# Mutating a minibinder against a Purpureocillium FAR1 domain-containing protein

The target was a FAR1 domain-containing protein from Purpureocillium.

Target sequence: MSITQTAYPSLEAAKAAANDMAKTQGFALATRTSKMDGAGVVKYLILRCSKAGQFRQDPNVLSTHETKRRCRKTSQKTGCKLTVITSYNGALNKWLVRMPSGSGHNHALLPPQAHTKYRIEAVTARLGDIVALYNDGIALVDIAARLRAAAAPDDDIATITSQDVRNARSRHRRDEEMAYTP

Starting binder sequence: NERRRVREVIRRLRKYGGRILFRKDGIDLILIYLNVETDEDGEASFIFEDEDGDYWEIDLDEMIEILDRQ

Predicted structure:
């Protein structure tokens, strides 16, 4: 893989390259482990396929009425072993990328709009429009519908939900509150 | 549900006295549990210190995998 043959000038560059590779191939990466020095500077990062890990049935879910079982909505874990590691190499003053397992995914690869990560990115890119519509009194469900209706079918925004919109607006409010606090 | 999984990880950490063996990527270190933090999206991260004084942040799913191998 070309990302494993490149020395990157920063953590951000290494992460961007790994995420671009994942998006192009049809999967998403999530940060699972980071190591920081005493100043809080990240020096080592493990990214894994978003489907890594074991699905674990909550015992209470088995006793719950089927329409109330929420683990199906949030659990897409397949035990995928795909791993990307990036770390600072002090001798080179560069960031290196490794993929230690090498084995492929144990699940289907999906277009970007099927992944929560890329939907969040797409909604965040349109945050200004979302906030303006909300301030005009448009309900969140209608905001989501308008964004979907304007999207090309292969656009990352084409499958967003009102929950995606709500989450993005909530994040915006938190960011404004933090910036305003002395 | 997420809170239940976090409580279970904390219970398992206490079983080992707050000490876990991290073995991955050629690394073999004892990590000492410090606390758990929730990020802005509500996701839990477990904070450790290693023997060199560096800090580790490990997410919930990875913690479960590590504990399953203890």
């Amino acid at each position: 893989m070309s990302i494993t043959q490149t020395a990157y000038p920063s953590l951000e560059a290494a992460k961007a390259a790994a995420n671009d590779m994942a998006k192009t191939q049809g999967f998403a990466l999530a940060t699972r482990t980071s190591k920081m020095d005493g100043a809080g500077v990240v020096k080592y990062l493990i990214l894994r396929c978003s489907k890594a890990g074991q699905f674990r049935q909550d015992p209470n879910v088995l006793s719950t009425h089927e329409t109330k079982r929420r683990c199906r909505k949030t659990s897409q874990k397949t035990g995928c072993k795909l791993t990307v590691i990036t770390s600072y190499n002090g001798a080179l003053n560069k960031w290196l990328v490794r993929m230690p397992s090498g084995s492929g995914h144990n699940h289907a690869l999906l277009p970007p709009q099927a992944h929560t990560k890329y939907r969040i990115e797409a909604v965040t890119a349109r945050l200004g429009d979302i906030v303006a519509l909300y301030n005009d009194g448009i309900a969140l469900v209608d905001i989501a519908a308008r964004l979907r209706a304007a999207a090309a079918p292969d656009d990352d925004i084409a499958t967003i939900t009102s929950q995606d919109v709500r989450n993005a607006r909530s994040r915006h409010r938190r960011d404004e509150e933090m910036a305003y606090t002395p | 549900n997420e809170r239940r999984r976090v409580r279970e990880v904390i219970r398992r950490l206490r079983k080992y006295g707050g000490r876990i063996l991290f073995r991955k990527d050629g690394i073999d270190l004892i990590l000492i549990y410090l606390n758990v933090e929730t990020d802005e999206d509500g996701e839990a991260s477990f904070i450790f210190e290693d023997e060199d004084g560096d800090y580790w942040e490990i997410d919930l799913d990875e913690m479960i995998e590590i504990l399953d191998r203890q």

Every structure and outcome described here was predicted by a model, and none was measured in an experiment.

## Trial 1: E65->S

The E65->S variant underperformed the starting design in predicted binding. In the binder's second helix, E65 had formed a salt bridge with target R48 and a hydrogen bond to the backbone of target G53. Serine is short and uncharged and probably could not replace these contacts, although the variant could not be placed reliably on the target.

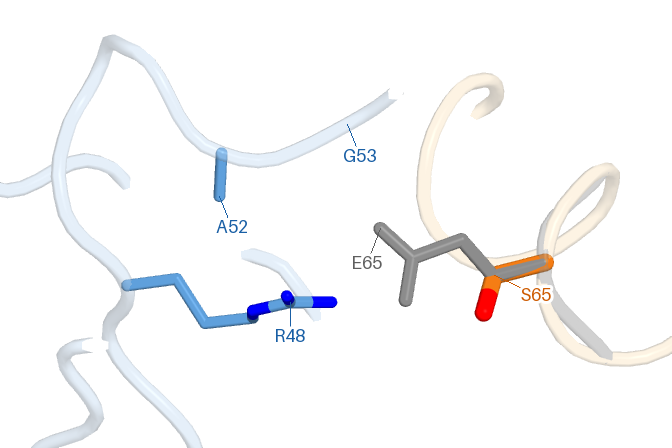
E65->S overlaid on the earlier pose near target R48 and G53, with the old side chain gray, the new one orange and target residues blue. These views use one predicted model apiece and draw its polar contacts as dashes; only those that persist from model to model count as bonds in the text.

## Trial 2: K24->W/D25->M

The K24->W/D25->M variant was predicted to be a weaker binder than the running best. Binder K24, in the first strand, had rested against target I46, close to the like charge of R48. The adjacent loop residue D25 had hydrogen-bonded to target Y44, touched I85 and paired with R98. With two mutations and no dependable model of the complex, the loss could not be assigned to either.

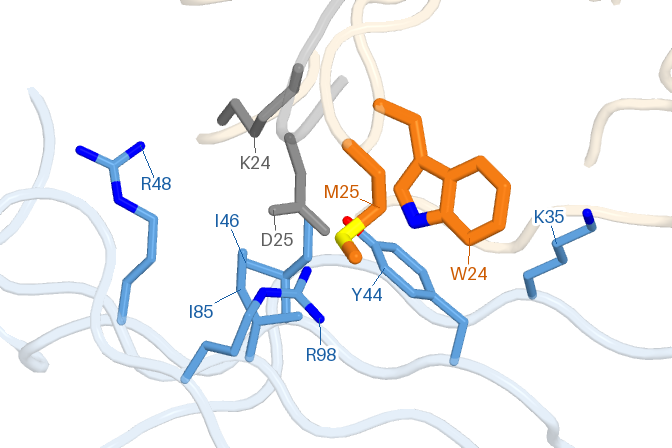
K24->W/D25->M overlaid on the earlier pose, with target Y44, I46, R48, I85 and R98.

## Trial 3: I27->V

Variant I27->V was predicted to lower affinity. I27, in the binder's second strand, had packed against target Y44. Valine is one carbon smaller and may have fallen short of the ring, but its position remained uncertain.

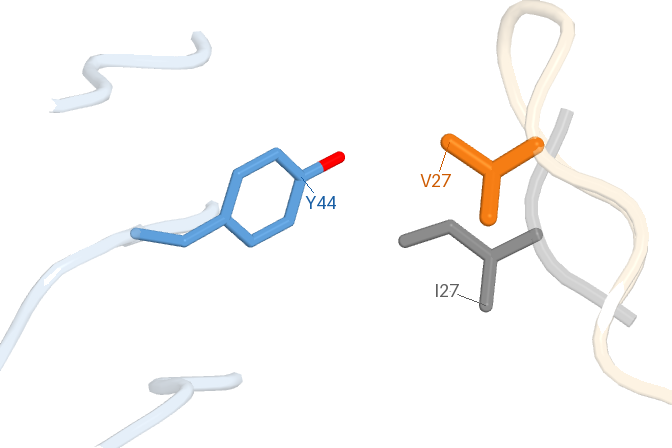
I27->V beside target Y44.

## Trial 4: R4->K

Compared with the running best, the R4->K variant's predicted binding was judged about equivalent, and the mutation was not kept. R4, in the binder's first helix, had formed a salt bridge with target D58, whereas lysine made no lasting contact. That bridge apparently contributed little.

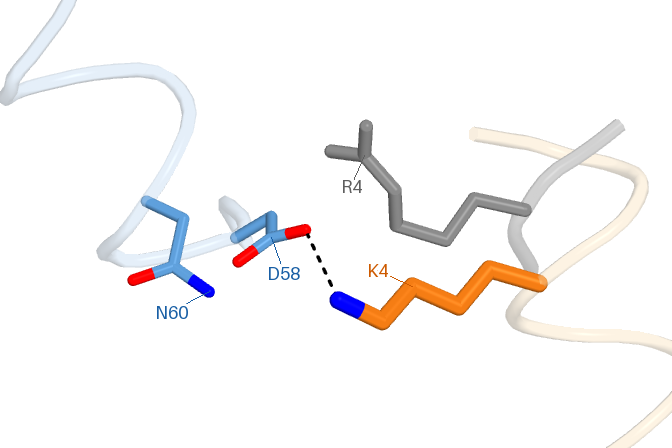
R4->K with target D58 and N60.

## Trial 5: R4->K/E62->L

In computed binding, R4->K/E62->L underperformed the running best. Binder E62, in the second helix, had lain against target R32 and paired with R48; the variant gave no reliable bound arrangement. Since R4->K alone had been tolerated, the likelier cause was replacing a carboxylate with a hydrocarbon beside two arginines.

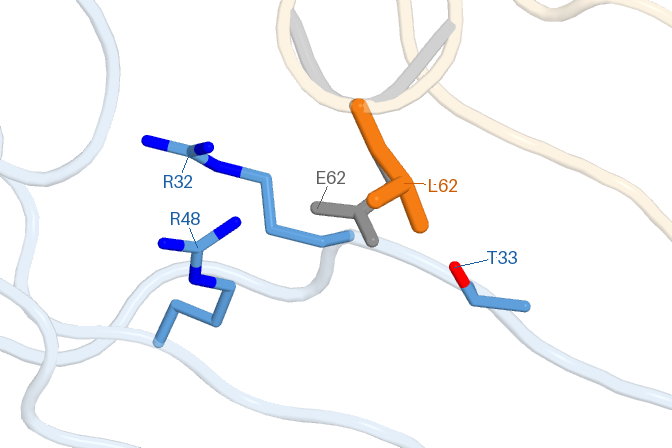
E62->L overlaid on the earlier pose, near target R32, T33 and R48.

## Trial 6: E57->L/D61->F

The E57->L/D61->F variant was little different from the running best in predicted binding and was set aside. In the binder's fourth strand, L57 kept the backbone hydrogen bond to target S34 and added packing on M36. In the second helix, F61 traded a salt bridge with target K77 for packing against G53 and K77.

The binder also shifted, bringing its R5 against target F55 and its D54 against target D37, while its E59-site aspartate and E62 lost their bridges to target R32 and R48, respectively. New packing may have offset the lost charge pairs.

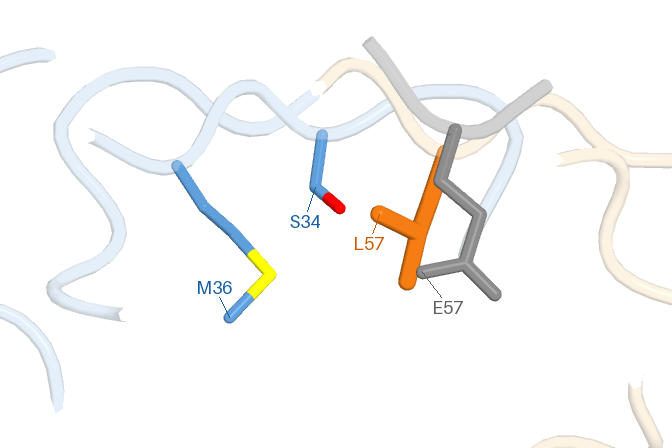
E57->L with target S34 and M36.

## Trial 7: E62->H

Variant E62->H was classed as affinity-lowering in the predictions. No trustworthy pose emerged to show what replaced the contacts with target R32 and R48. Histidine is polar but mostly neutral, so this result, like that for leucine, suggested that the site needed a negative charge.

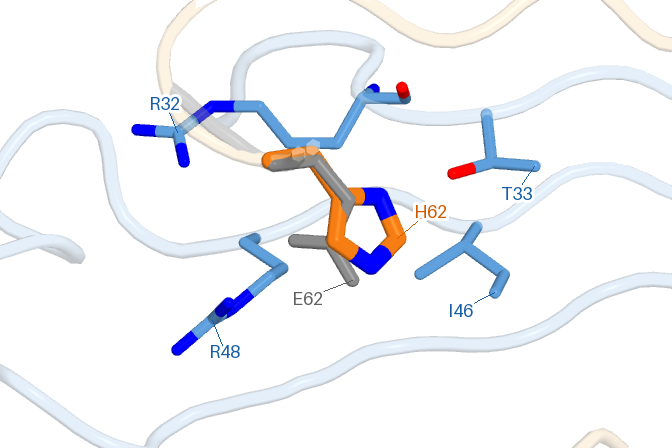
E62->H overlaid on the earlier pose, near target R32, I46 and R48.

## Trial 8: D61->P

Set against the running best, the D61->P variant's modelled binding was judged worse. The mutation removed the aspartate that had paired with target K77, and the binding geometry became uncertain. Phenylalanine had been tolerated here alongside E57->L, so proline's constraint on the helix backbone may have mattered more than the lost charge.

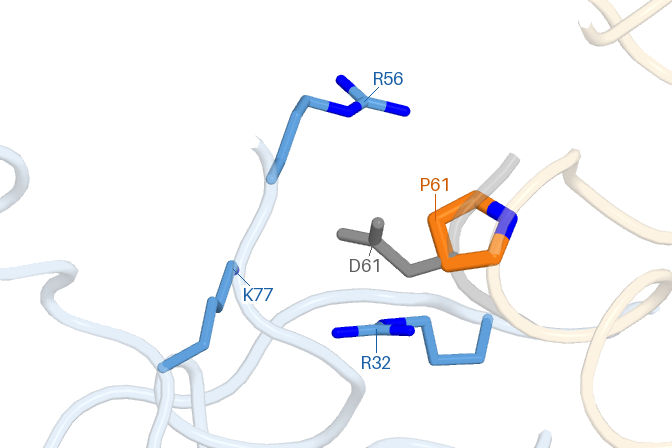
D61->P with target R32, R56 and K77.

## Trial 9: E57->R

The E57->R variant far outperformed the running best in predicted binding and took its place. Binder R57 made the same backbone hydrogen bond to target S34 as the glutamate had, while binder E62 gained a salt bridge with target R32. Reversing a charge on this acidic stretch may have helped its neighbors settle, but the contacts did not fully explain so large a gain.

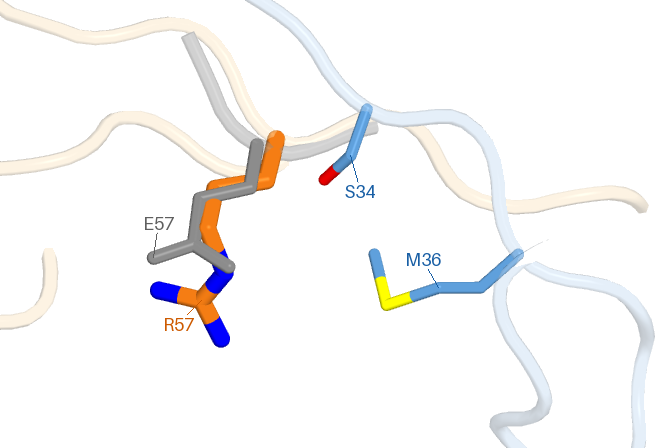
E57->R with target S34 and M36.

## Trial 10: D25->F

The D25->F variant was predicted to bind about as well as the running best and was not carried forward. The binder's loop gave up its hydrogen bond to target Y44 and salt bridge with R98. Instead, the ring lay against target I46, T83, I85 and P100, with a backbone hydrogen bond to R98. Binder F22 also lost contact with target T33. Broader nonpolar packing plausibly compensated for these losses.

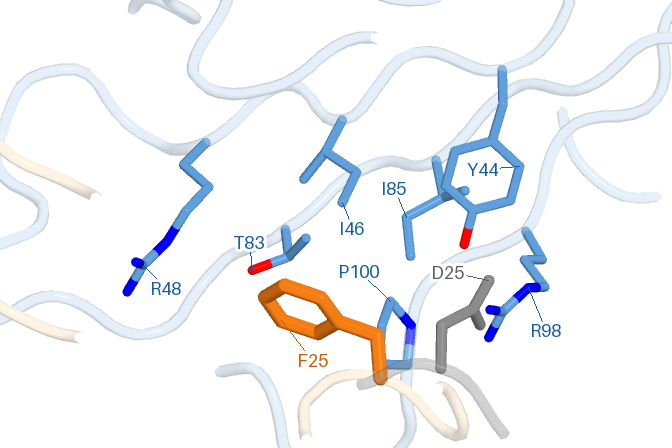
D25->F among target Y44, I46, T83, I85, R98 and P100.

## Trial 11: E62->S/E65->R

Variant E62->S/E65->R was predicted to lower affinity sharply. In the running best, both binder glutamates had paired with target R32 and R48. Removing both acids and adding a positive charge probably turned attraction into repulsion, though no convincing complex was obtained and the two effects could not be separated.

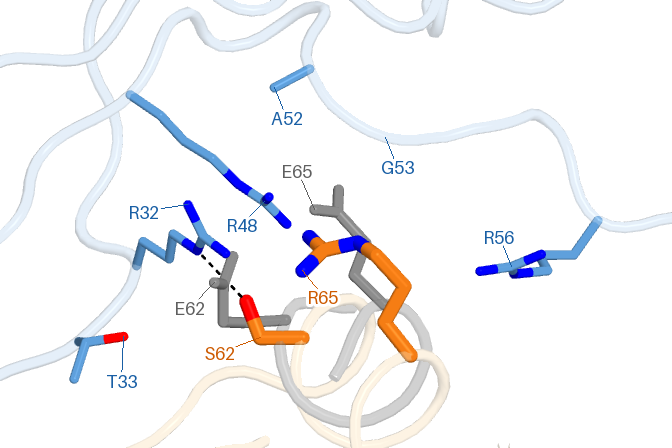
E62->S/E65->R with target R32, R48, G53 and R56.

## Trial 12: W56->F

When W56->F was compared with the running best, its computed binding was judged worse. W56, in the binder's fourth strand, had spanned target T33, K35 and Y44, whereas phenylalanine reached only K35. Binder Y55 gained packing against target M36 and G38, apparently too little to make up for the smaller ring.

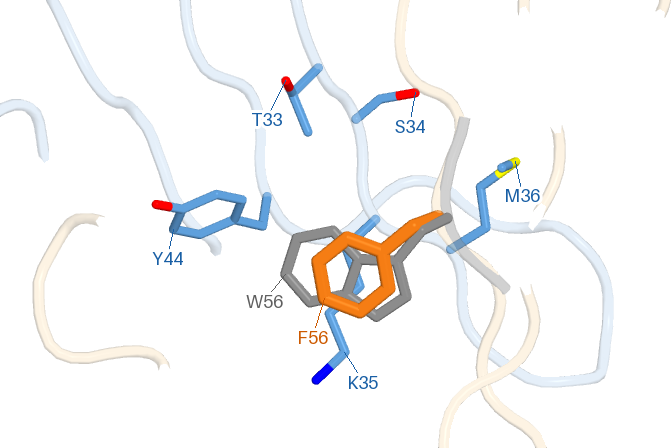
W56->F with target T33, K35, M36 and Y44.

## Trial 13: W56->E

The W56->E variant fell far below the running best in predicted binding, and its placement on the target was unresolved. Glutamate offered no ring to cover target T33, K35 and Y44. The order of tryptophan, then phenylalanine, then glutamate suggested a need for broad aromatic surface, even beside a lysine.

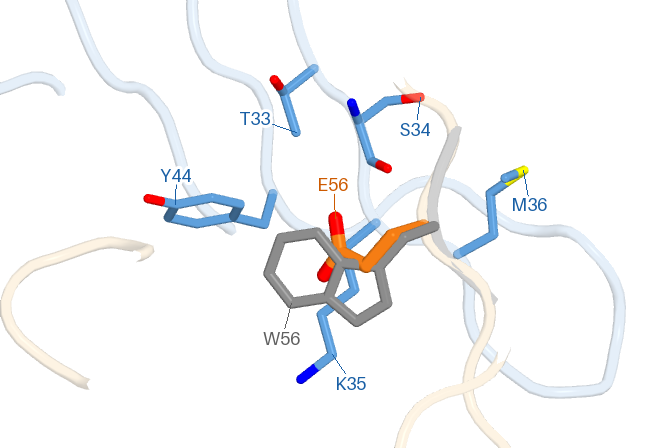
W56->E overlaid on the earlier pose, near target T33, K35 and Y44.

## Trial 14: F22->M

The F22->M variant was modelled as a much weaker binder than the running best. F22, in the binder's first strand, had touched target T33, but methionine found no stable partner. Binder D25 also lost its contacts with target Y44 and I85, although binder Y55 reached target G38. The rigid ring may therefore have helped to position the nearby loop.

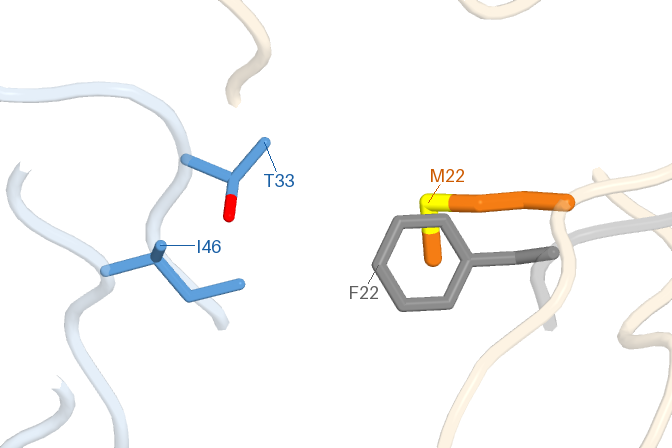
F22->M with target T33 and I46.

## Trial 15: S45->W/D59->E

Variant S45->W/D59->E was predicted to enhance affinity and became the running best. In the binder's third strand, S45 had made no persistent contact, whereas tryptophan lay against target T31 and R32. In the fourth strand, E59 preserved the aspartate's backbone hydrogen bond, packing and salt bridge with target R32.

Elsewhere, binder R57 gained contact with target M36, while binder R4 and E62 lost their bridges to target D58 and R32, respectively. The added aromatic surface was a plausible contributor, but neither mutation was tested alone.

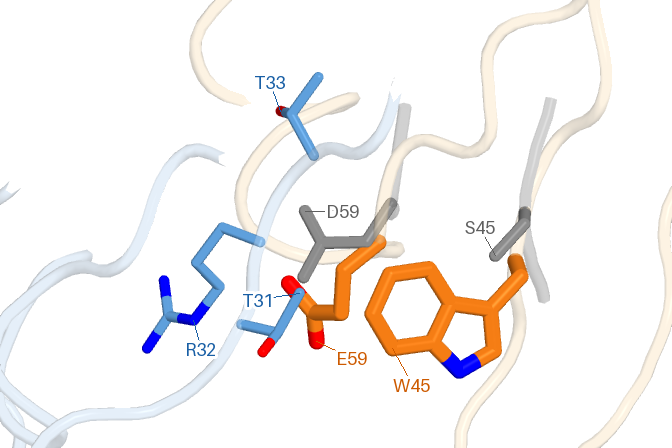
S45->W/D59->E with target T31, R32 and T33.

## Trial 16: K24->E

Against the running best, the K24->E variant's predicted binding was judged better, and the mutation was kept. Lysine had touched target I46 while holding a positive charge near target R48. Glutamate formed a salt bridge with that arginine, probably replacing repulsion with attraction.

Binder E62 regained its bridge to target R32 and packed against R48, and binder Y55 met target G38. In exchange, binder W45 left target R32, and binder E65 lost its bridge to target R48.

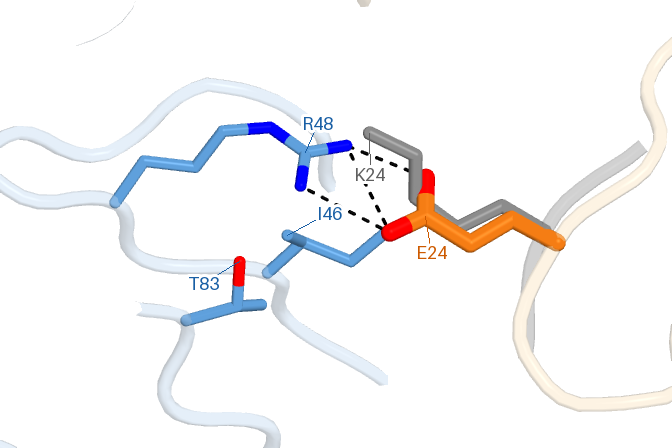
K24->E with target I46, R48 and T83.

## Trial 17: D25->N

The D25->N variant underperformed the running best in modelled binding. Asparagine still touched target I85 and made a backbone hydrogen bond to R98, but lost the salt bridge and the hydrogen bond to Y44. Among other changes, binder E65 replaced E24 as a partner of target R48, and binder I64 left target R56. Unlike phenylalanine, asparagine seemingly gave up the charge without adding packing in return.

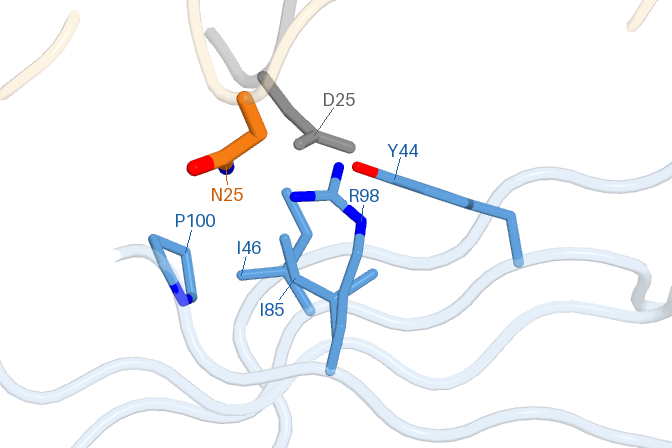
D25->N with target Y44, I85 and R98.

## Trial 18: D41->K

The D41->K variant was essentially no different from the running best in predicted binding and was not retained. Neither side chain at this binder loop position engaged the target steadily, which probably explained why the charge reversal was tolerated.

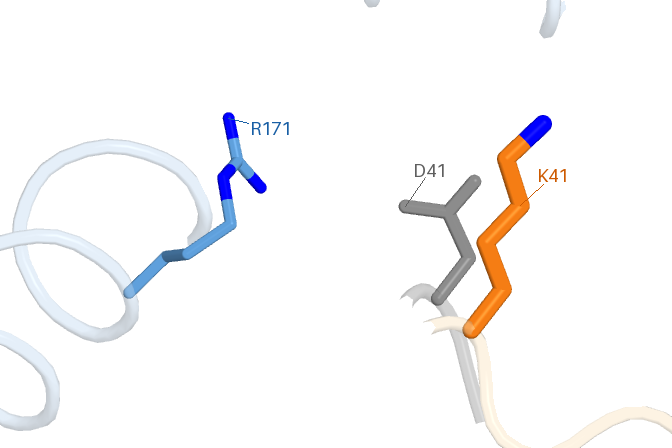
D41->K with target R171.

## What the target favors

The best design was that of trial 16, carrying K24->E/S45->W/E57->R/D59->E. It was predicted to bind far better than the starting design, with a confidently modelled interface.

Final binder sequence: NERRRVREVIRRLRKYGGRILFREDGIDLILIYLNVETDEDGEAWFIFEDEDGDYWRIELDEMIEILDRQ

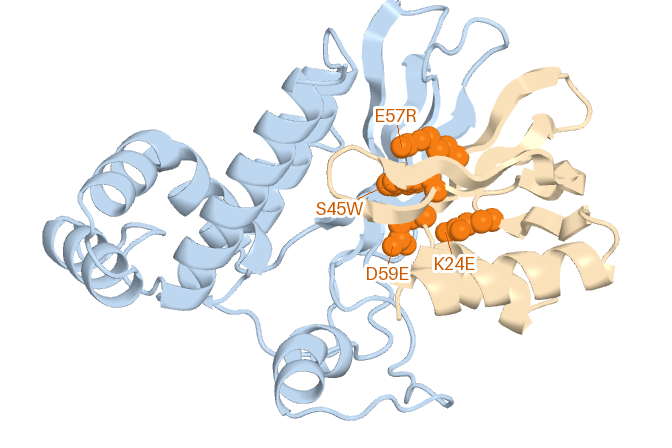
The final complex, with the target pale blue, the binder pale orange and side chains that differ from the start as orange spheres.

The predictions favor a binder strand paired with a target strand, through backbone hydrogen bonds from binder positions 55, 57 and 59 to target M36, S34 and R32. They prefer arginine at binder position 57 and tryptophan at 56, supported by phenylalanine at 22 and isoleucine at 27. Binder W45 and E59 are favored as a pair.

Around this strand, the predictions favor acids facing the target's arginines: glutamates at binder positions 24, 62 and 65 around target R32 and R48, and aspartate at 25 opposite target R98, where phenylalanine is a tolerated alternative. The mutations tried at binder positions 4 and 41 made little difference. The changes to avoid in the binder are smaller side chains at 22, 27 or 56, asparagine at 25, proline at 61, and neutral or positive residues in place of the acids near target R32 and R48.